# A minibinder for holo-[acyl-carrier-protein] synthase

The target is holo-[acyl-carrier-protein] synthase from a Parcubacteria group bacterium. Its site combines largely hydrophobic strands with an N-terminal loop and short helix. All structures and binding effects here are predictions, not laboratory findings.

Target sequence: MNFDINKLFVGIDLVEVDRFKDIEKQKKFIDNIFSKREINDCRGKNSFEESLAGRFAGKEAVKKTVEESIKFNEIEIINNKNGVPRVNFLNKKMSEKYKSIISISHLKSIAQAICITYKKT

Starting binder: DDDDDELKELFNDLKELIKEYYEELGKDEFKKLLKKAGLSKDQIKKVMKMVEKIVKDEDDDEEIYENPEFAKLIKLLVNALRKYKKQQ

A model of the two together, with the target as the first chain:
Amino acid sequence: MNFDINKLFVGIDLVEVDRFKDIEKQKKFIDNIFSKREINDCRGKNSFEESLAGRFAGKEAVKKTVEESIKFNEIEIINNKNGVPRVNFLNKKMSEKYKSIISISHLKSIAQAICITYKKT
Amino acid sequence: DDDDDELKELFNDLKELIKEYYEELGKDEFKKLLKKAGLSKDQIKKVMKMVEKIVKDEDDDEEIYENPEFAKLIKLLVNALRKYKKQQ
Repeated sequence: MNFDINKLFVGIDLVEVDRFKDIEKQKKFIDNIFSKREINDCRGKNSFEESLAGRFAGKEAVKKTVEESIKFNEIEIINNKNGVPRVNFLNKKMSEKYKSIISISHLKSIAQAICITYKKT
Repeated sequence: DDDDDELKELFNDLKELIKEYYEELGKDEFKKLLKKAGLSKDQIKKVMKMVEKIVKDEDDDEEIYENPEFAKLIKLLVNALRKYKKQQ
């Protein structure tokens, strides 16, 4: 595979978990950011607020690695069966252009994400 | 599973690229590359430790994948390598 360093991008983001407390008061914000699948996936975790903060940090990191101005709800982050977060671009043009991987770390007050994106075209 | 294989290939390609630059330049010139990119003395020390593990095939993929500190070092390294390549 021809690997080109000029097509590799790295983004990092940190998010305060407290942004996601009191979710009932933030329904519009949450619905603009997360898909129904993502919200349901986060509810299956030990800490709903930490899981949402991690996904938000992940989406922010992804946005820093692509050329386009992409909306949060065009990026979907779902854990696979092993609990590893996976990035899905809901926009077909973006999913054909980019492959992104992320790592999400949780501290009690802070979620951190890194995204590595390769521009396939 | 196919998505996991593609992600592993990306990490492996990056590691092979790092090995190629390190083999070409050697330790001292690799450090100079990092200095030219603006890395601090502490950042250079940490990046060189990471790179030397990669070159010796002593790195642990799970530690790399799950470690936020590694993420910062990879970003610094990638930016430095891009800057160096543009000067070539």

Each mutant carries swaps in the binder and is compared with the parent, the best design so far.

## Around the target's N-terminal region

What follows from p.Asp4Glu + p.Glu6Gln + p.Asp13Phe in helix 1? The mutant underperforms in silico. In the parent, these positions form a salt bridge with target Arg86 and lie against target Lys99 and Phe3, respectively. The mutant cannot be placed reliably, leaving the cause open.

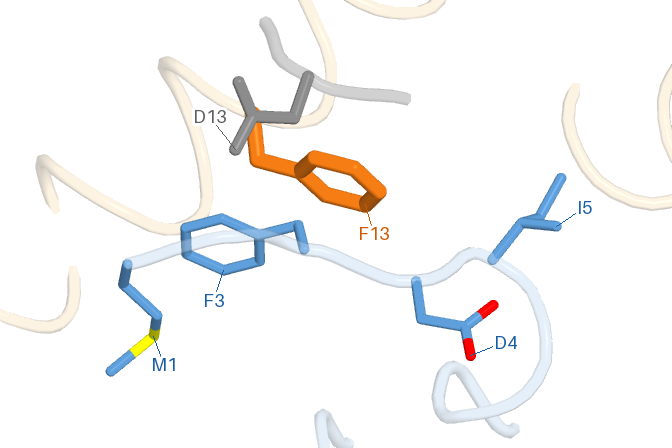
The site of p.Asp13Phe near target Phe3 and Ile5, with the old side chain gray, the new one orange and target residues blue. Dashes in these pictures mark polar contacts in a single prediction; the description keeps to bonds found in a majority of the models.

How does p.Asp13Ser + p.Glu66Asp + p.Ala71Arg fare? It is predicted to be damaging, and its placement is uncertain. Binder Asp13 meets target Phe3, while Glu66 skims target Ser103 and Ser105. Ala71 rests on target Ile114, where arginine may be too bulky.

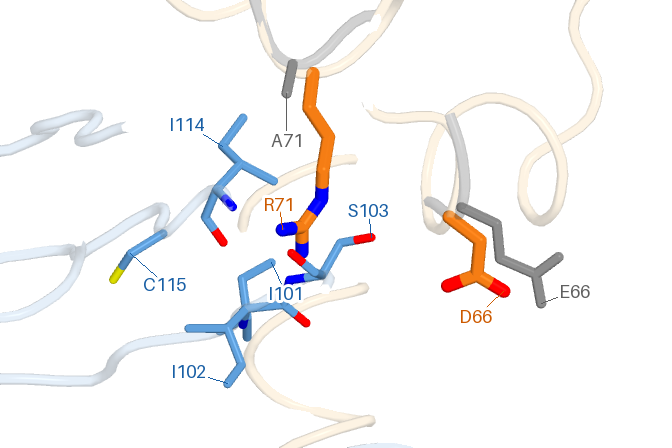
Swaps p.Ala71Arg + p.Glu66Asp, overlaid on the parent's pose, near target Ser103 and Ile114.

What about p.Glu66Gly + p.Arg82Phe? This pair underperforms in silico, with no dependable binding geometry. Binder Arg82, in helix 5, lies against target Ile5 and Phe9 and hydrogen-bonds to the target's Leu8 backbone. A phenylalanine side chain cannot make that bond, and glycine may also loosen helix 4.

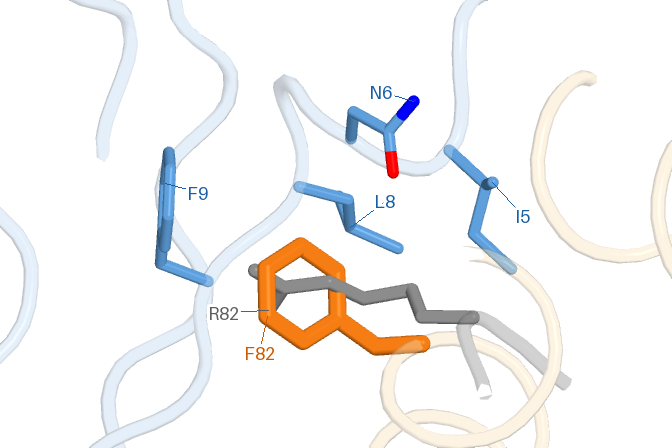
Swap p.Arg82Phe beside target Ile5, Leu8 and Phe9.

How does helix 1 respond to p.Glu6Arg + p.Leu14Phe + p.Leu17Pro? The prediction is damaging, and the complex is poorly defined. Both original leucines contact target Phe3, and proline probably disrupts their helix. Arginine also brings positive charge toward target Lys99.

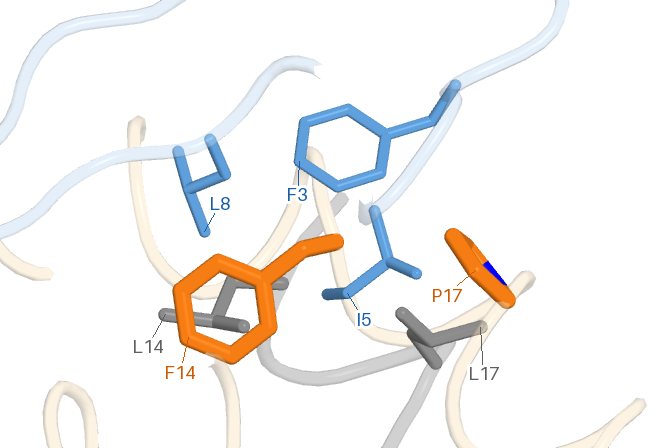
Swaps p.Leu14Phe + p.Leu17Pro near target Phe3, Ile5 and Leu8.

What does p.Glu66Gln + p.Val78Leu do? It is predicted to be tolerated, leaving the parent in place. Binder position 66 stays peripheral. Leucine at 78 keeps valine's contacts with target Ile5 and Leu8 but loses Val10, suggesting some latitude in hydrophobic shape.

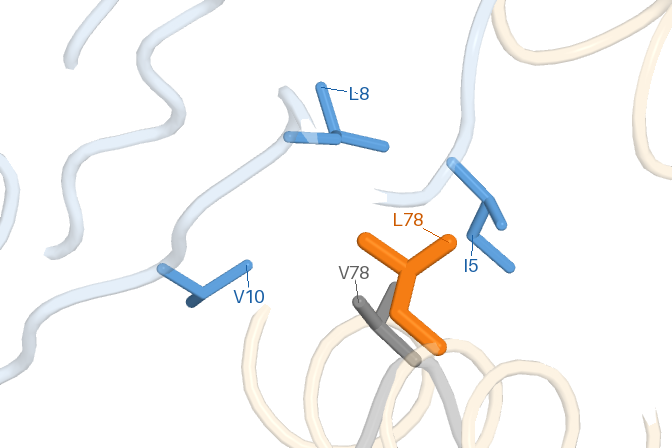
Swap p.Val78Leu with target Ile5, Leu8 and Val10.

And p.Leu14Asn + p.Glu66Arg? The mutant underperforms in silico and lacks a trustworthy placement. Polar asparagine may be a poor substitute for leucine against target Phe3, though the charge reversal in helix 4 could also contribute.

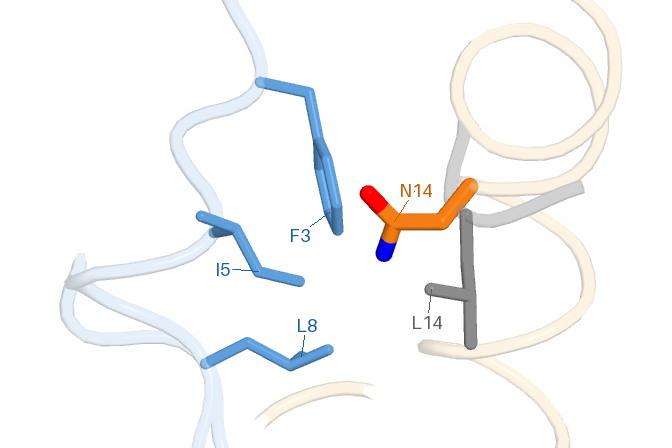
Swap p.Leu14Asn, overlaid on the parent's pose, near target Phe3, Ile5 and Leu8.

What comes of p.Asp13Asn + p.Pro68Leu + p.Arg82Lys? It outperforms the parent in silico by a wide margin and replaces it. Binder Asn13 keeps target Phe3 and adds Met1. Leu68 trades target Ser105 for hydrophobic Ile12 while retaining Gln112. Lys82 trades target Phe9 for Asn6, preserving the Ile5 contact and the bond to Leu8's backbone. Extra hydrophobic contact may help, but no swap is isolated.

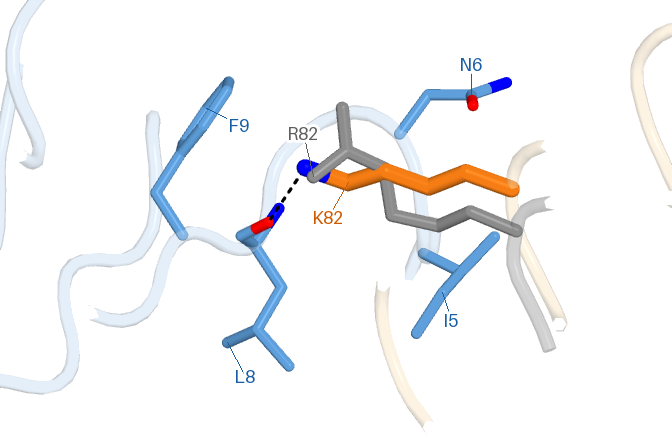
Swap p.Arg82Lys among target Ile5, Asn6, Leu8 and Phe9.

## Across the target's strands

Where does p.Leu7Ala + p.Tyr65Met lead? The pair is predicted to be advantageous and is carried forward. Alanine only grazes target Arg86 and Ile101, which leucine pressed against. In helix 4, Met65 keeps tyrosine's contact and backbone hydrogen bond with target Ser103 and adds Ile101 and Ile116. Its flexible, nonpolar chain plausibly suits those isoleucines.

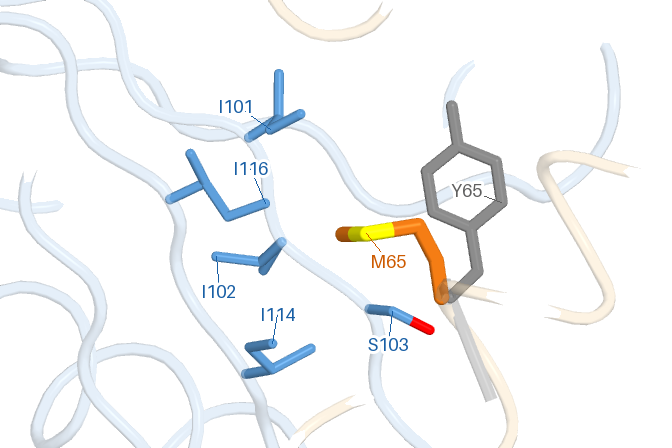
Swap p.Tyr65Met with target Ile101, Ser103 and Ile116.

What is the effect of p.Glu6Arg + p.Glu66Met + p.Lys75Asp? The computed effect is damaging. Binder position 6 loses its salt bridge to target Lys120, and position 66 its backbone hydrogen bond to target Ser105. Asp75, shorter than lysine, keeps target Val10 but misses Ile12. Any of these losses could matter.

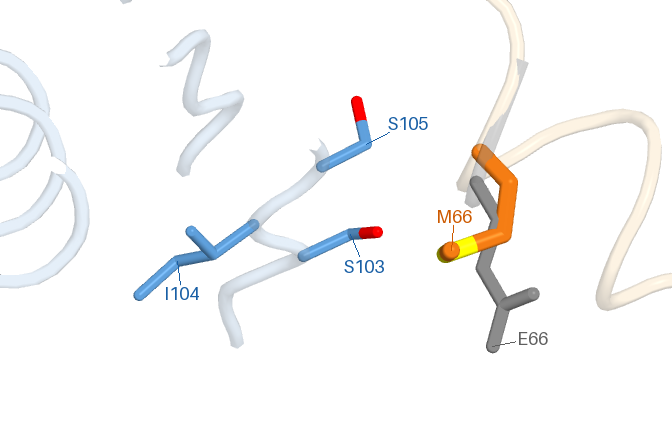
Swap p.Glu66Met beside target Ser103, Ile104 and Ser105.

How does p.Leu17Phe + p.Leu68Gln compare? It underperforms in silico. Binder Phe17 still meets target Phe3 and Ile5, but neighboring Leu10 loses Phe3, and binder Lys85 loses its salt bridge to target Asp4. Gln68 merely brushes target Gln112, where leucine sat firmly. The larger ring may disturb the local fit.

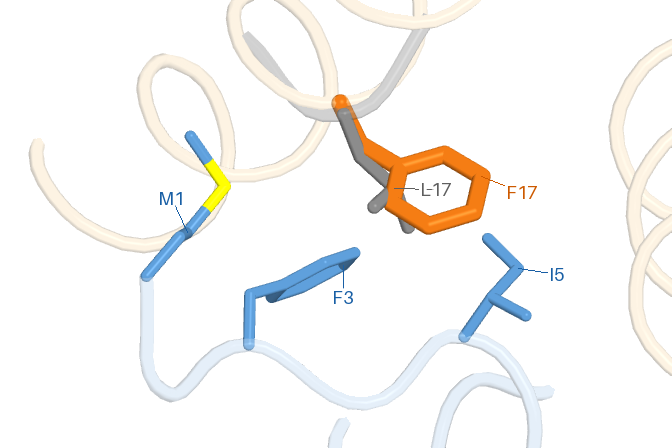
Swap p.Leu17Phe near target Met1, Phe3 and Ile5.

What happens with p.Phe11Val + p.Glu20Asn in helix 1? These swaps are predicted to be tolerated, and the parent stays. The smaller valine retreats from target Ile101, and position 20 loses a faint contact with target Met1. Neither contact appears decisive.

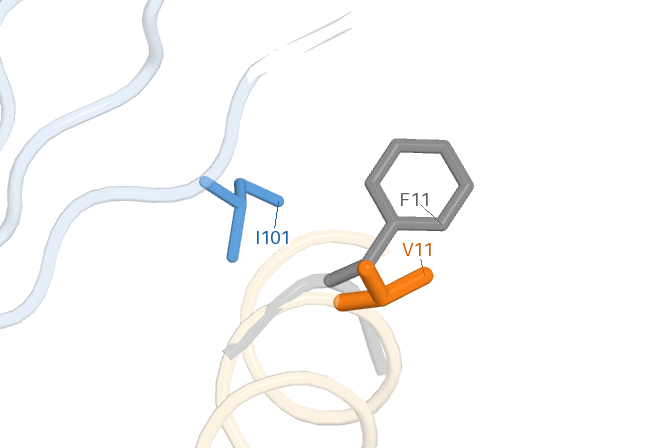
Swap p.Phe11Val beside target Ile101.

And with p.Leu10Glu + p.Glu16Gln + p.Lys72Glu? The combination is predicted to be severely damaging. Binder Leu10 nestles among target Phe3, Lys99, Ile101 and Tyr118, whereas glutamate keeps only Tyr118. Gln16 lets go of target Met1, and Glu72 settles onto target Ile12. Charge in leucine's largely hydrophobic niche is the likeliest problem.

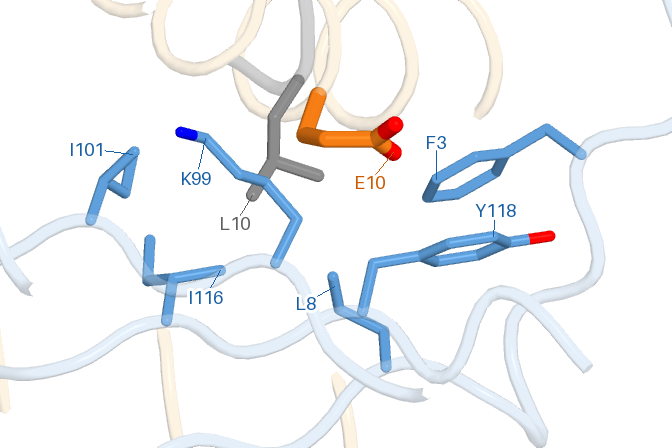
Swap p.Leu10Glu among target Phe3, Lys99, Ile101 and Tyr118.

## Where the binder's helices meet the site

What does p.Asn13Lys + p.Lys75His bring? The mutant underperforms in silico. Binder position 13 still touches target Phe3, but His75 in helix 5 keeps target Val10 and loses Ile12, as aspartate did. Lysine's long hydrocarbon stem may be what spans both.

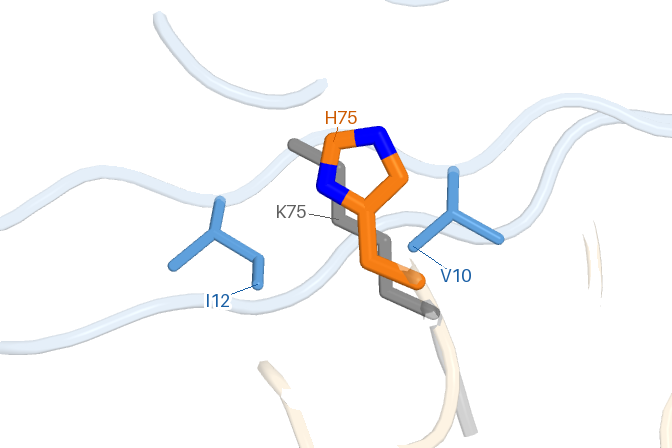
Swap p.Lys75His with target Val10 and Ile12.

How does p.Met65Leu + p.Lys82Ile turn out? Modelling predicts it to be damaging. Binder Leu65 loses target Ile101 and the backbone bond to Ser103, and only skims Ile116. Ile82 stays on target Ile5 but cannot hydrogen-bond to Leu8's backbone. Hydrophobicity alone seems insufficient at these positions.

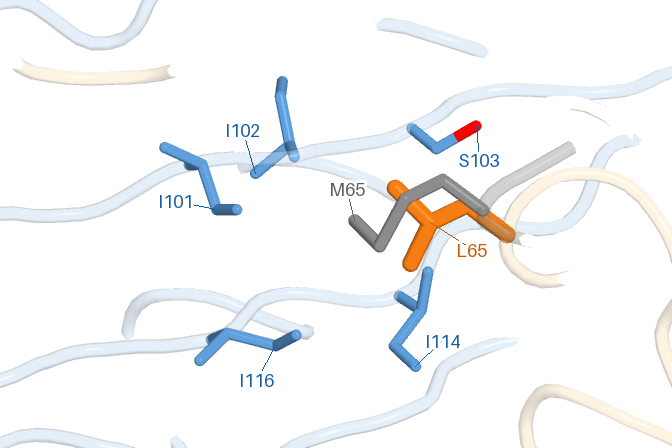
Swap p.Met65Leu near target Ile101, Ser103, Ile114 and Ile116.

What about p.Glu6Gln + p.Ala71Asp? This pair underperforms in silico. Neutral Gln6 stays against target Lys99 but forfeits the salt bridge to Lys120. Binder Asp71 gains a hydrogen bond to target Gln112, yet holds a charge against Ile114, which may offset that gain.

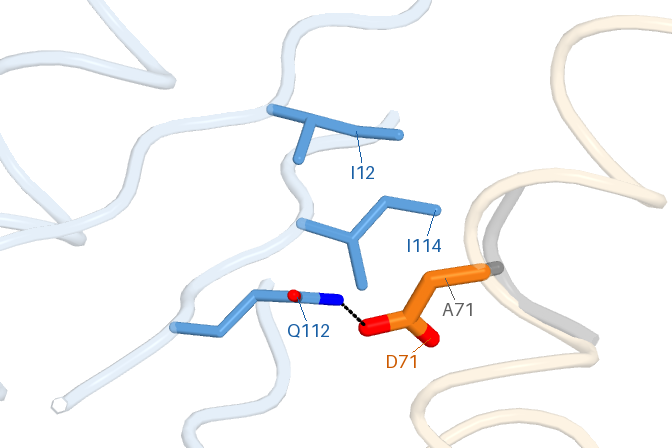
Swap p.Ala71Asp with target Ile12, Gln112 and Ile114.

What results from p.Leu10Ala + p.Val78Ser? It underperforms heavily in silico, with no reliable docking arrangement. In the parent, Leu10 fills the niche by target Phe3 and Ile101, while Val78 covers target Ile5, Leu8 and Val10. Shrinking both probably strips hydrophobic support from helices 1 and 5 together.

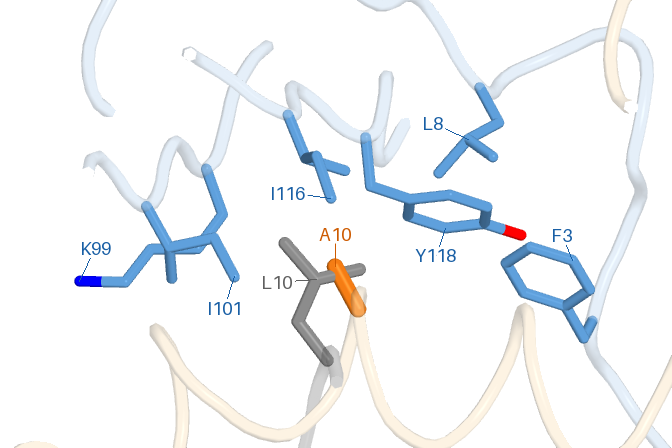
Swap p.Leu10Ala among target Phe3, Lys99, Ile101 and Tyr118.

What does p.Lys8Glu + p.Ile74Leu do? It is predicted to be advantageous and becomes the parent. Binder position 8, previously without a steady partner, now grazes target Arg86, whose charge complements glutamate. Leu74 lightly touches target Ile114 as well as Ile116. Binder Met65 also gains target Ile114, and Lys72 gains target Ile12, so a subtly closer fit may contribute.

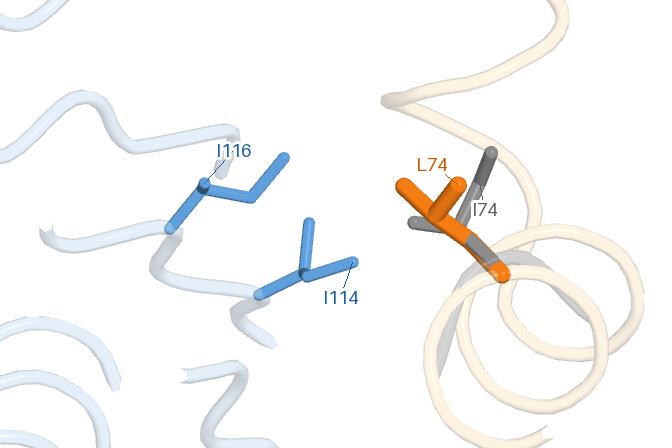
Swap p.Ile74Leu beside target Ile114 and Ile116.

## The whole interface

The best design carries p.Leu7Ala + p.Lys8Glu + p.Asp13Asn + p.Tyr65Met + p.Pro68Leu + p.Ile74Leu + p.Arg82Lys. It far outperforms the starting binder in silico, with a confidently modelled interface.

Final binder: DDDDDEAEELFNNLKELIKEYYEELGKDEFKKLLKKAGLSKDQIKKVMKMVEKIVKDEDDDEEIMENLEFAKLLKLLVNALKKYKKQQ

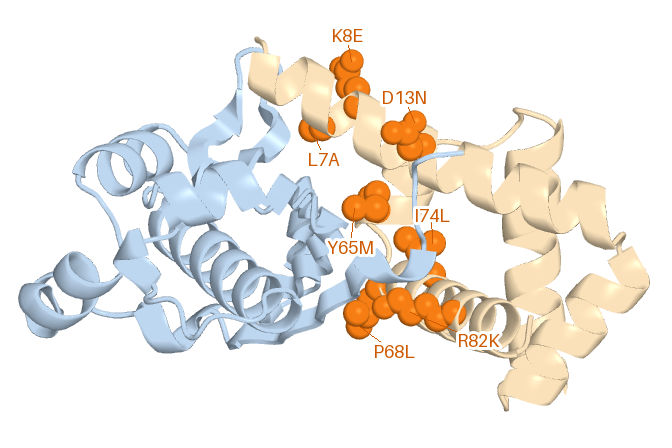
The final complex, with the target pale blue, the binder pale orange and side chains that differ from the start as orange spheres.

Because swaps came in groups, preferences at single positions are inferences. The predictions favor a hydrophobic core: binder Leu10 among target Phe3, Ile101 and Tyr118, valine or leucine at 78 over target Ile5 and Leu8, and flexible Met65 on target Ile114 and Ile116. Leucines at binder positions 14, 17, 68 and 74 accompany this core, with small alanines at 7 and 71 and neutral Asn13 beside target Phe3.

At the rim, they favor acidic binder residues at 4, 6 and 8, facing target Arg86 and Lys120. Long lysines suit position 75, across target Val10 and Ile12, and position 82, bonding to the target's Leu8 backbone.

The predictions argue against shrinking or charging binder position 10, putting polar residues at 14 or 78, charging 71, and placing proline within helix 1. They also disfavor giving up the acid at 6, the reach at 75 or the hydrogen-bond donor at 82.